The target is the ferric uptake regulation protein from Phycisphaerae bacterium.

Target sequence: MTPTDPISALPKAQSMAPLCSVFRRYLKSQGLKYTTERADVLDAIIARDGLFEAEELLLELRKRGQRVSKATTYRTINLLQNAGIIVQALFDSKQSHYQLIYGKEPRDHMVCMKTGRLVEFQSAELTVLRNRICKELGWLPVGHRFQIYAVSPEGQAGKTR

Starting minibinder sequence: QMSRAEEQALFERLASRLEAIEKRVERGSPEEKARFDRIFALFLHFQQQGDLAAFERLFNAAQ

Folding the sequences together gives this model.
């Protein structure tokens, strides 16, 4: 018997459209143009390793000599969220955190409600549950994001953000 | 009770207006840029509070 949920049911990374093409198509669907400023923001996000805040991105753009406005930067982040290219990670932080997810292996996250610490993890059981739900409803799974809100050991010991 | 689509449309409308102002004041005085920075911080504050409608009313009244 080979009843294990085959990972081969998931889309392969190389079958996905290039990220810039996905964003360009999304912008076109919104009646917007793929401007140099928007490309600069996207490029800075691609260069990031892991989570980022909008303020960090602004500093990176300034470091590169790219004078993208604050309003353009925040607007571009919002468009990328709506296009499914990045996701917002934290709700109760002073600053919103974002992460590039398009073309990445799905990662689940746990956020400490007291310290703001974000921990990446993977769980075979959660993946199995996702696949089962998709199968029962007749849907093809292409990804997921589980986010757990909890209190870290250091948060339980009194550390705060 | 705004829907997600209504919240998004409001954000886009306000952000577009602020972007136009920012591009204009980029060539302006340090005072104009500082004033824009305060207005943009207020925009982000109301966004974080989920009340961009209130920001829009204040912003329109100040014009």
């Amino acid at each position: 018997m080979t009843p294990t949920d085959p990972i081969s049911a998931l889309p392969k990374a190389q079958s996905m459209a290039p990220l810039c093409s996905v964003f360009r198509r999304y912008l076109k669907s919104q009646g917007l143009k793929y401007t140099t400023e928007r490309a600069d923001v996207l490029d800075a996000i691609i260069a990031r390793d892991g989570l980022f805040e909008a303020e960090e991105l602004l500093l990176e753009l300034r470091k590169r000599g790219q004078r993208v406005s604050k309003a353009t930067t925040y607007r571009t982040i919002n468009l990328l969220q709506n296009a499914g290219i990045i996701v917002q990670a934290l709700f109760d932080s002073k600053q919103s955190h974002y992460q590039l997810i398009y073309g990445k292996e799905p990662r689940d996250h746990m956020v400490c409600m007291k310290t703001g610490r974000l921990v990446e993890f993977q769980s075979a059981e959660l993946t199995v549950l996702r696949n089962r739900i998709c199968k029962e409803l007749g849907w093809l799974p292409v990804g997921h994001r589980f986010q757990i809100y909890a209190v870290s050991p250091e948060g339980q010991a009194g550390k705060t953000r | 009770q705004m829907s997600r689509a209504e919240e998004q449309a409001l954000f886009e409308r306000l952000a577009s207006r602020l972007e136009a102002i920012e591009k204009r004041v980029e060539r302006g005085s340090p005072e104009e840029k500082a004033r824009f920075d305060r207005i943009f911080a207020l925009f982000l504050h109301f966004q974080q509070q989920g009340d961009l409608a209130a920001f829009e009313r204040l912003f329109n009244a100040a014009q």

All structures and effects on binding here are a prediction model's presumably reasonable estimates, and none has been measured.

The E12R mutant is a much poorer predicted binder than the starting sequence. E12, on the binder's first helix, lies against target R75 and forms a salt bridge with it. With arginine there, the binder has no reliable placement on the target, plausibly because an attraction between opposite charges has become a repulsion.

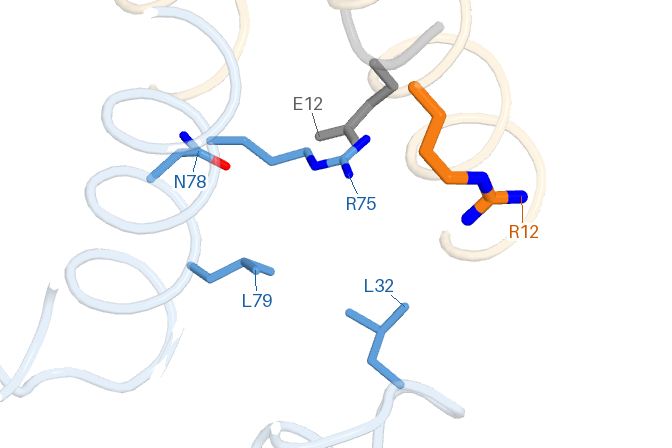
E12R is shown with target L32, R75, N78 and L79, with the old side chain in gray, the new one in orange and target residues in blue. Dashes in these pictures mark polar contacts in a single prediction; the discussion ignores those that don't recur across predictions.

F11D+E22N makes predicted binding much weaker. In the parent sequence, F11 rests on target R75 and N78, while E22, farther along helix 1, hydrogen bonds to target S69 and the backbone of K70 and A71. The mutant gives up both an aromatic surface and the charge at position 22, and either change could explain why it no longer docks convincingly.

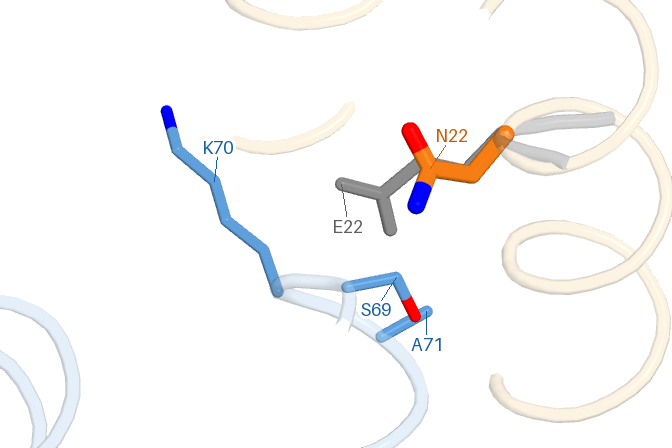
E22N is overlaid on the parent pose beside target S69, K70 and A71.

A15W is predicted to be very harmful. The methyl group of binder A15 sits against target R75, midway along helix 1. No dependable complex emerges with tryptophan, whose double ring is probably too bulky for this space.

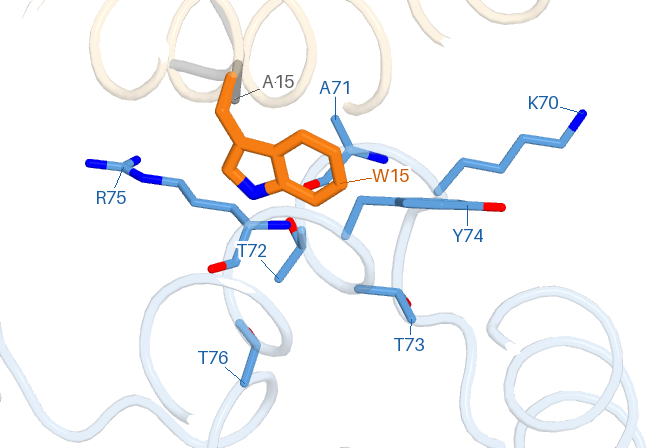
A15W is overlaid on the parent pose, with target residues K70 through T76.

With E22S, predicted binding is far weaker. The binding mode becomes uncertain, and this time the loss can be assigned to binder position 22 alone. Serine can hydrogen bond, but it is neutral and probably too short to reach target S69 and the backbone of K70 and A71. These residues lie at the start of a helix, where exposed backbone NH groups generally suit a carboxylate.

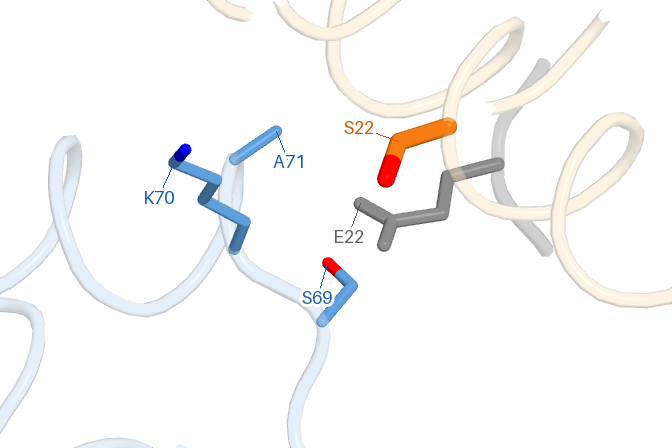
E22S is shown beside target S69, K70 and A71.

A15L gives a better predicted binder. Where alanine touches only target R75, leucine also reaches A71, although binder E19 stops packing against target T72. Leucine seems to fill the available space more fully without the bulk of tryptophan. A15L becomes part of the parent sequence.

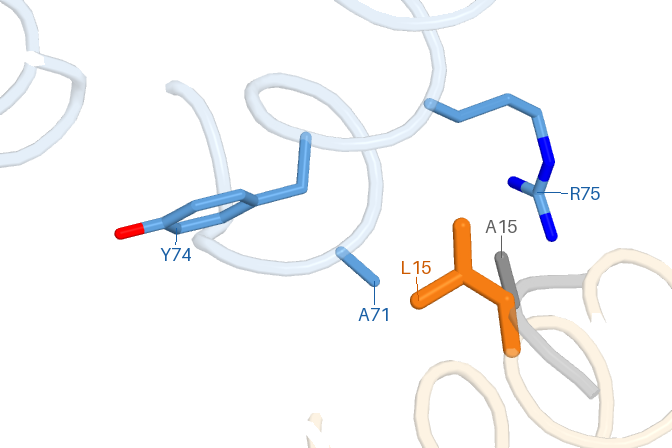
A15L is shown with target A71, Y74 and R75.

E7R+E12S is predicted to be strongly harmful to the new parent. Binder E7 has no consistent partner on the target, whereas E12 supplies a salt bridge to target R75. The mutant cannot be placed with confidence. Losing that bridge is one possible cause, and adding positive charge near an already basic site is another, but the pair does not separate them.

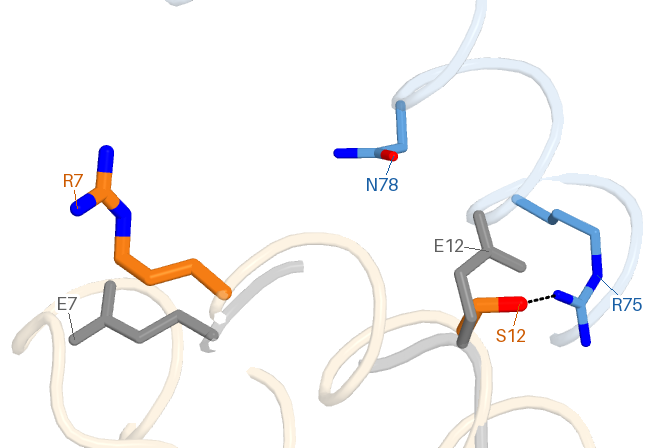
E7R and E12S are shown with target R75 and N78.

Predicted binding falls sharply with E12K+E19V+E26L. In the parent, E12 and E19 both pair with target R75, and E26 pairs with target R67. E19 also touches target A71 and hydrogen bonds to T72. The mutant has no well-defined bound position, as might be expected when helix 1 loses so much of the negative charge that faces these arginines.

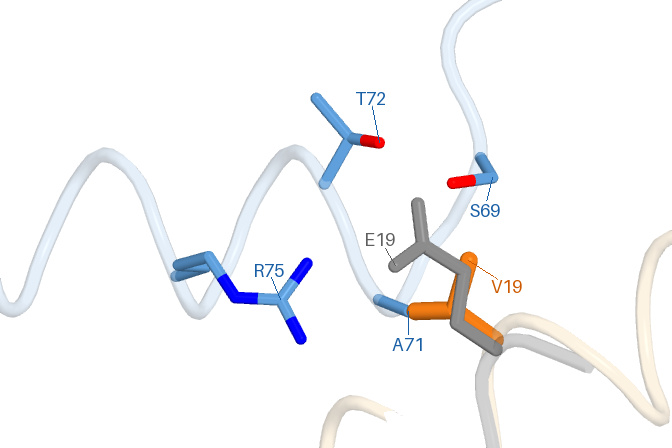
E19V is overlaid on the parent pose near target S69, A71, T72 and R75.

F46Y is predicted to be helpful. Position 46 is on the binder's second helix, and neither phenylalanine nor tyrosine makes a lasting contact with the target, so the contacts do not explain the gain. The parent sequence now carries A15L+F46Y.

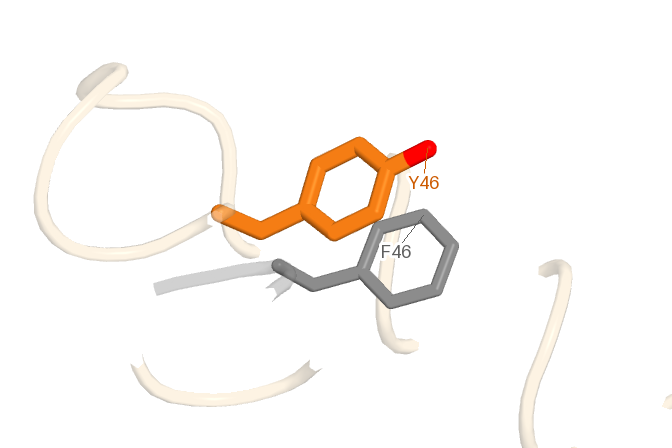
F46Y is shown with no target residue near enough to be drawn.

E12Y+E19D+E26I yields a much poorer predicted binder. The mutations again replace the glutamates that bridge to target R75 and R67, and no trustworthy complex results. Aspartate retains the charge at binder position 19 with a shorter reach, but its own effect cannot be distinguished from the loss of charge at 12 and 26.

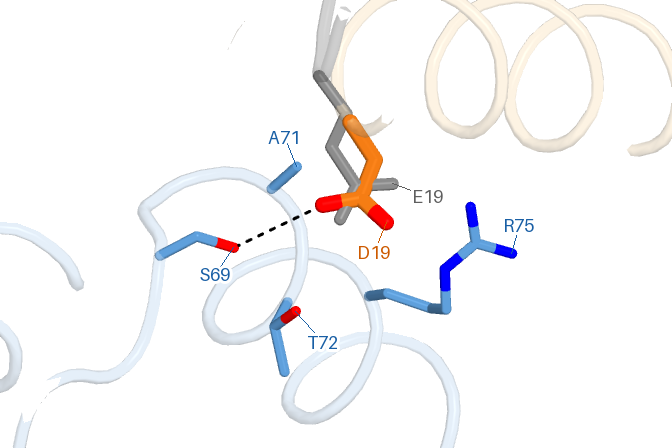
E19D is shown with target S69, A71, T72 and R75.

For F11D+L15F+E26I, predicted binding is much weaker. In the parent, F11 lies on target N78, L15 fits against A71 and R75, and E26 pairs with R67. The mutant's placement is unresolved. Both mutants containing F11D fare badly, but neither isolates it, and here crowding by the ring at 15 or the missing salt bridge at 26 could also be responsible.

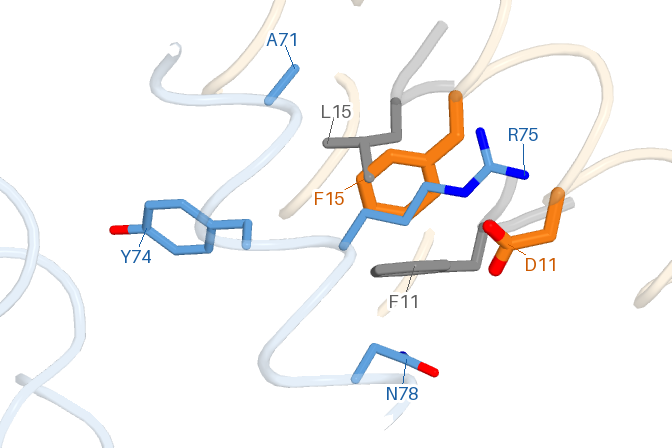
F11D and L15F are shown with target A71, Y74, R75 and N78.

The F11Y mutant is a poorer predicted binder than its parent. Tyrosine keeps the contact with target N78 and adds a hydrogen bond to the backbone of target Y74, so the contacts offer no clear reason for the decline. An extra hydrogen bond need not be a net gain, since a hydroxyl entering an interface also gives up bonds to water.

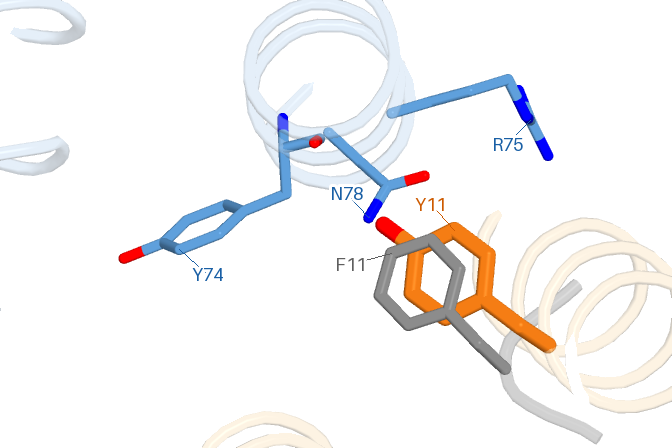
F11Y is shown beside target Y74, R75 and N78.

E22K weakens predicted binding greatly. Binder E22 nestles against target S69 and K70 and accepts hydrogen bonds from the backbone of K70 and A71. Lysine's ammonium group cannot accept these bonds and would bring positive charge close to target K70, and the mutant finds no convincing fit. Together with E22S, this suggests that the position needs a hydrogen bond acceptor with glutamate's reach, and probably its charge.

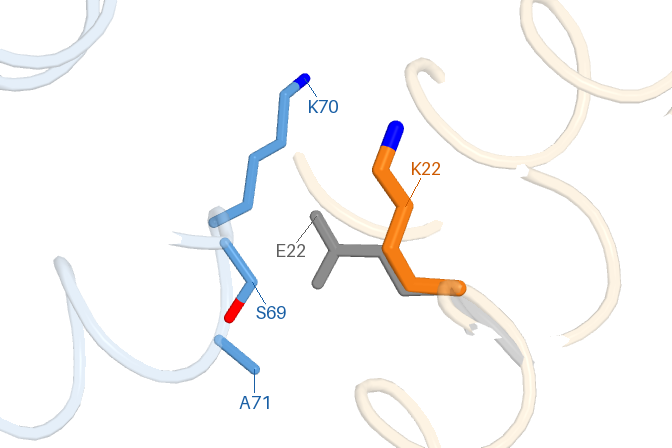
E22K is overlaid on the parent pose next to target S69, K70 and A71.

E12Q+E19K+Q48N is predicted to be very harmful. The parent's E12 and E19 both form salt bridges with target R75, while Q48, on helix 2, only grazes target K94, Q95 and S96. Neutralizing one acid and reversing the other seems the likeliest reason that the mutant lacks a reliable binding mode, though a contribution from Q48N cannot be excluded.

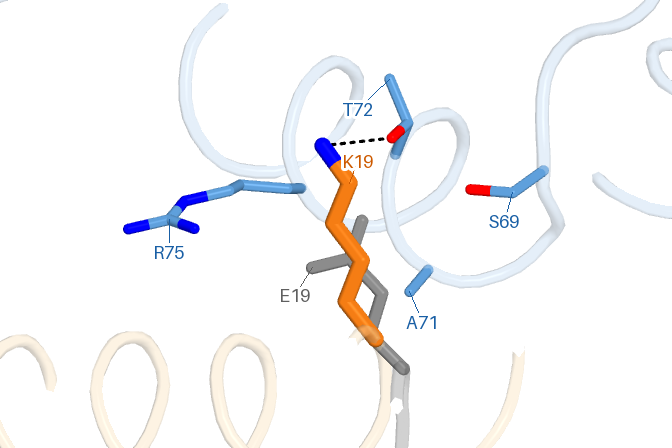
E19K is shown with target S69, A71, T72 and R75.

Predicted binding is weaker with F40W. On binder helix 2, F40 lies across target K70, A71 and Y74, and tryptophan touches the same residues. The unchanged contacts leave the result unexplained, although the larger ring may fit this patch less comfortably.

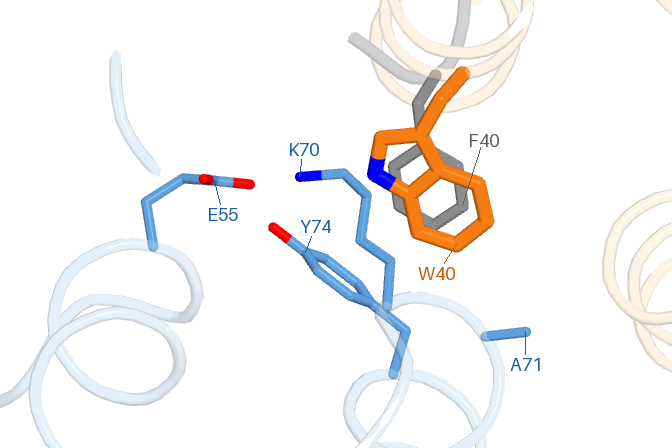
F40W is shown with target E55, K70, A71 and Y74.

F11Y+S16A produces a better predicted binder. Little changes at the mutated sites: binder residue 11 still rests on target N78, and residue 16 still only brushes R75. The shifts are in their neighbors. Binder E12 trades its salt bridge with target R75 for a hydrogen bond to N82, binder L15 exchanges target A71 for Y74, and binder E19 gains a salt bridge to target R38.

Because F11Y alone is predicted to harm this same parent, S16A makes the difference when Y11 is present. Alanine favors helices and may let this one settle differently against the target, but S16A is not tested by itself. Both mutations join the parent sequence.

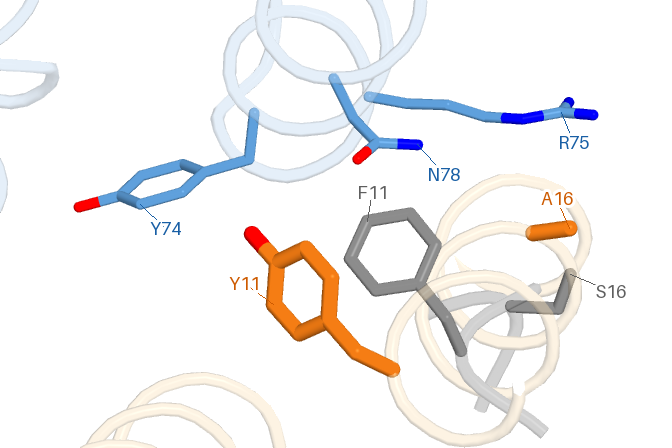
F11Y and S16A are shown with target Y74, R75 and N78.

E12S+E26M+P30A strengthens predicted binding. In the parent, E12 lies against target N78 and hydrogen bonds to N82, whereas the new serine hydrogen bonds to N78. Binder E26 has by now come close to target E37, a like charge, and methionine removes that pairing without making a steady contact of its own. Position 30, in binder helix 2, has no regular target partner as either proline or alanine. Elsewhere, binder L15 gains contact with target N78, binder F36 meets target A71, and binder E22 adds a hydrogen bond to the backbone of target T72. The hydrogen bond from binder Q8 to target N78 is lost, as is the salt bridge from binder K23 to target E37.

Relief of repulsion at 26 may contribute, but no single mutation can take the credit. The contrast with E7R+E12S could reflect the absence of E7R, or the fact that E12 no longer bridges to target R75 in this parent. All three mutations are carried forward.

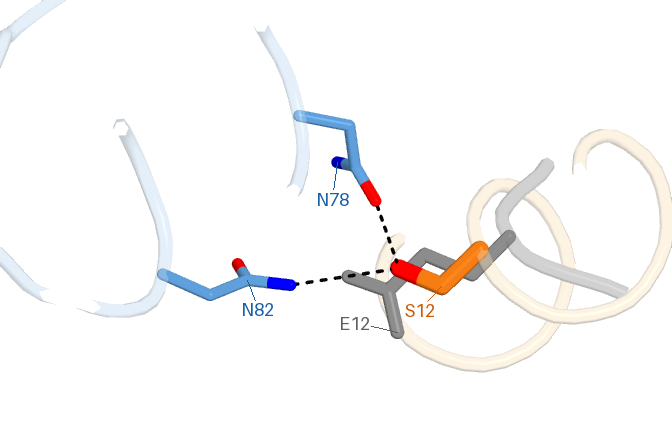
E12S is shown beside target N78 and N82.

The E19K+E22K+Q47E mutant is a far poorer predicted binder. In the parent, E19 forms salt bridges with target R38 and R75 and hydrogen bonds to T72, while E22 bonds to target S69 and the backbone of K70, A71 and T72. Binder Q47, on helix 2, has no persistent target contact. The mutant does not dock reliably, most likely because lysines now stand where the target offers positive charges and hydrogen bond donors. The parent sequence is retained.

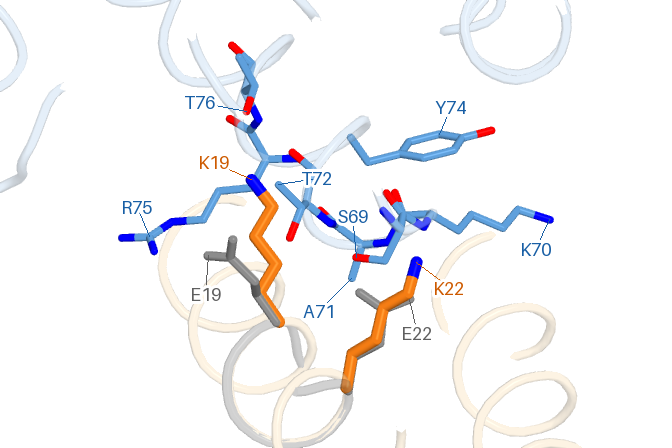
E19K and E22K are overlaid on the parent pose, with target residues including S69, K70, A71, T72 and R75.

The best design overall carries F11Y+E12S+A15L+S16A+E26M+P30A+F46Y and is a much better predicted binder than the starting sequence.

Final sequence: QMSRAEEQALYSRLLARLEAIEKRVMRGSAEEKARFDRIFALFLHYQQQGDLAAFERLFNAAQ

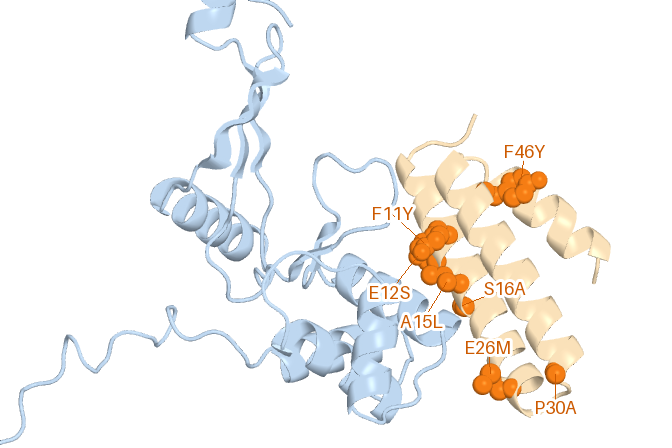
The whole final complex is shown with the target in pale blue, the binder in pale orange and the side chains that differ from the start as orange spheres.

The predictions favor a binder that presents glutamates at positions 19 and 22 to this largely basic site. E22 caps the start of the target helix at S69 through T72, and E19 pairs with target R38 and R75. The evidence is most direct for E22, where serine or lysine alone greatly weakens predicted binding. Every mutant that replaces E19 also fares badly, though always alongside other mutations.

Around these charges, the predictions favor nonpolar side chains of a fitting size. On helix 1, L15 lies against target Y74, R75 and N78, A16 sits on R75, and an aromatic ring at 11 covers N78, with tyrosine favored only in the company of A16. Binder position 12 appears to suit glutamate while it pairs with target R75, and accepts a serine bonded to N78 in the final arrangement. On helix 2, F40 covers target K70, A71 and Y74, supported by F36 on A71, L44 on Y74 and Q48 on K94, although these supporting positions are not tested individually. Binder Y46 is favored without an evident contact, while M26 and A30 are supported only as a group with S12.

The predictions argue against positive charge at binder positions 12 and 22, and probably 19, against stripping several acids from helix 1 at once, and against tryptophan at 15 or, less severely, at 40.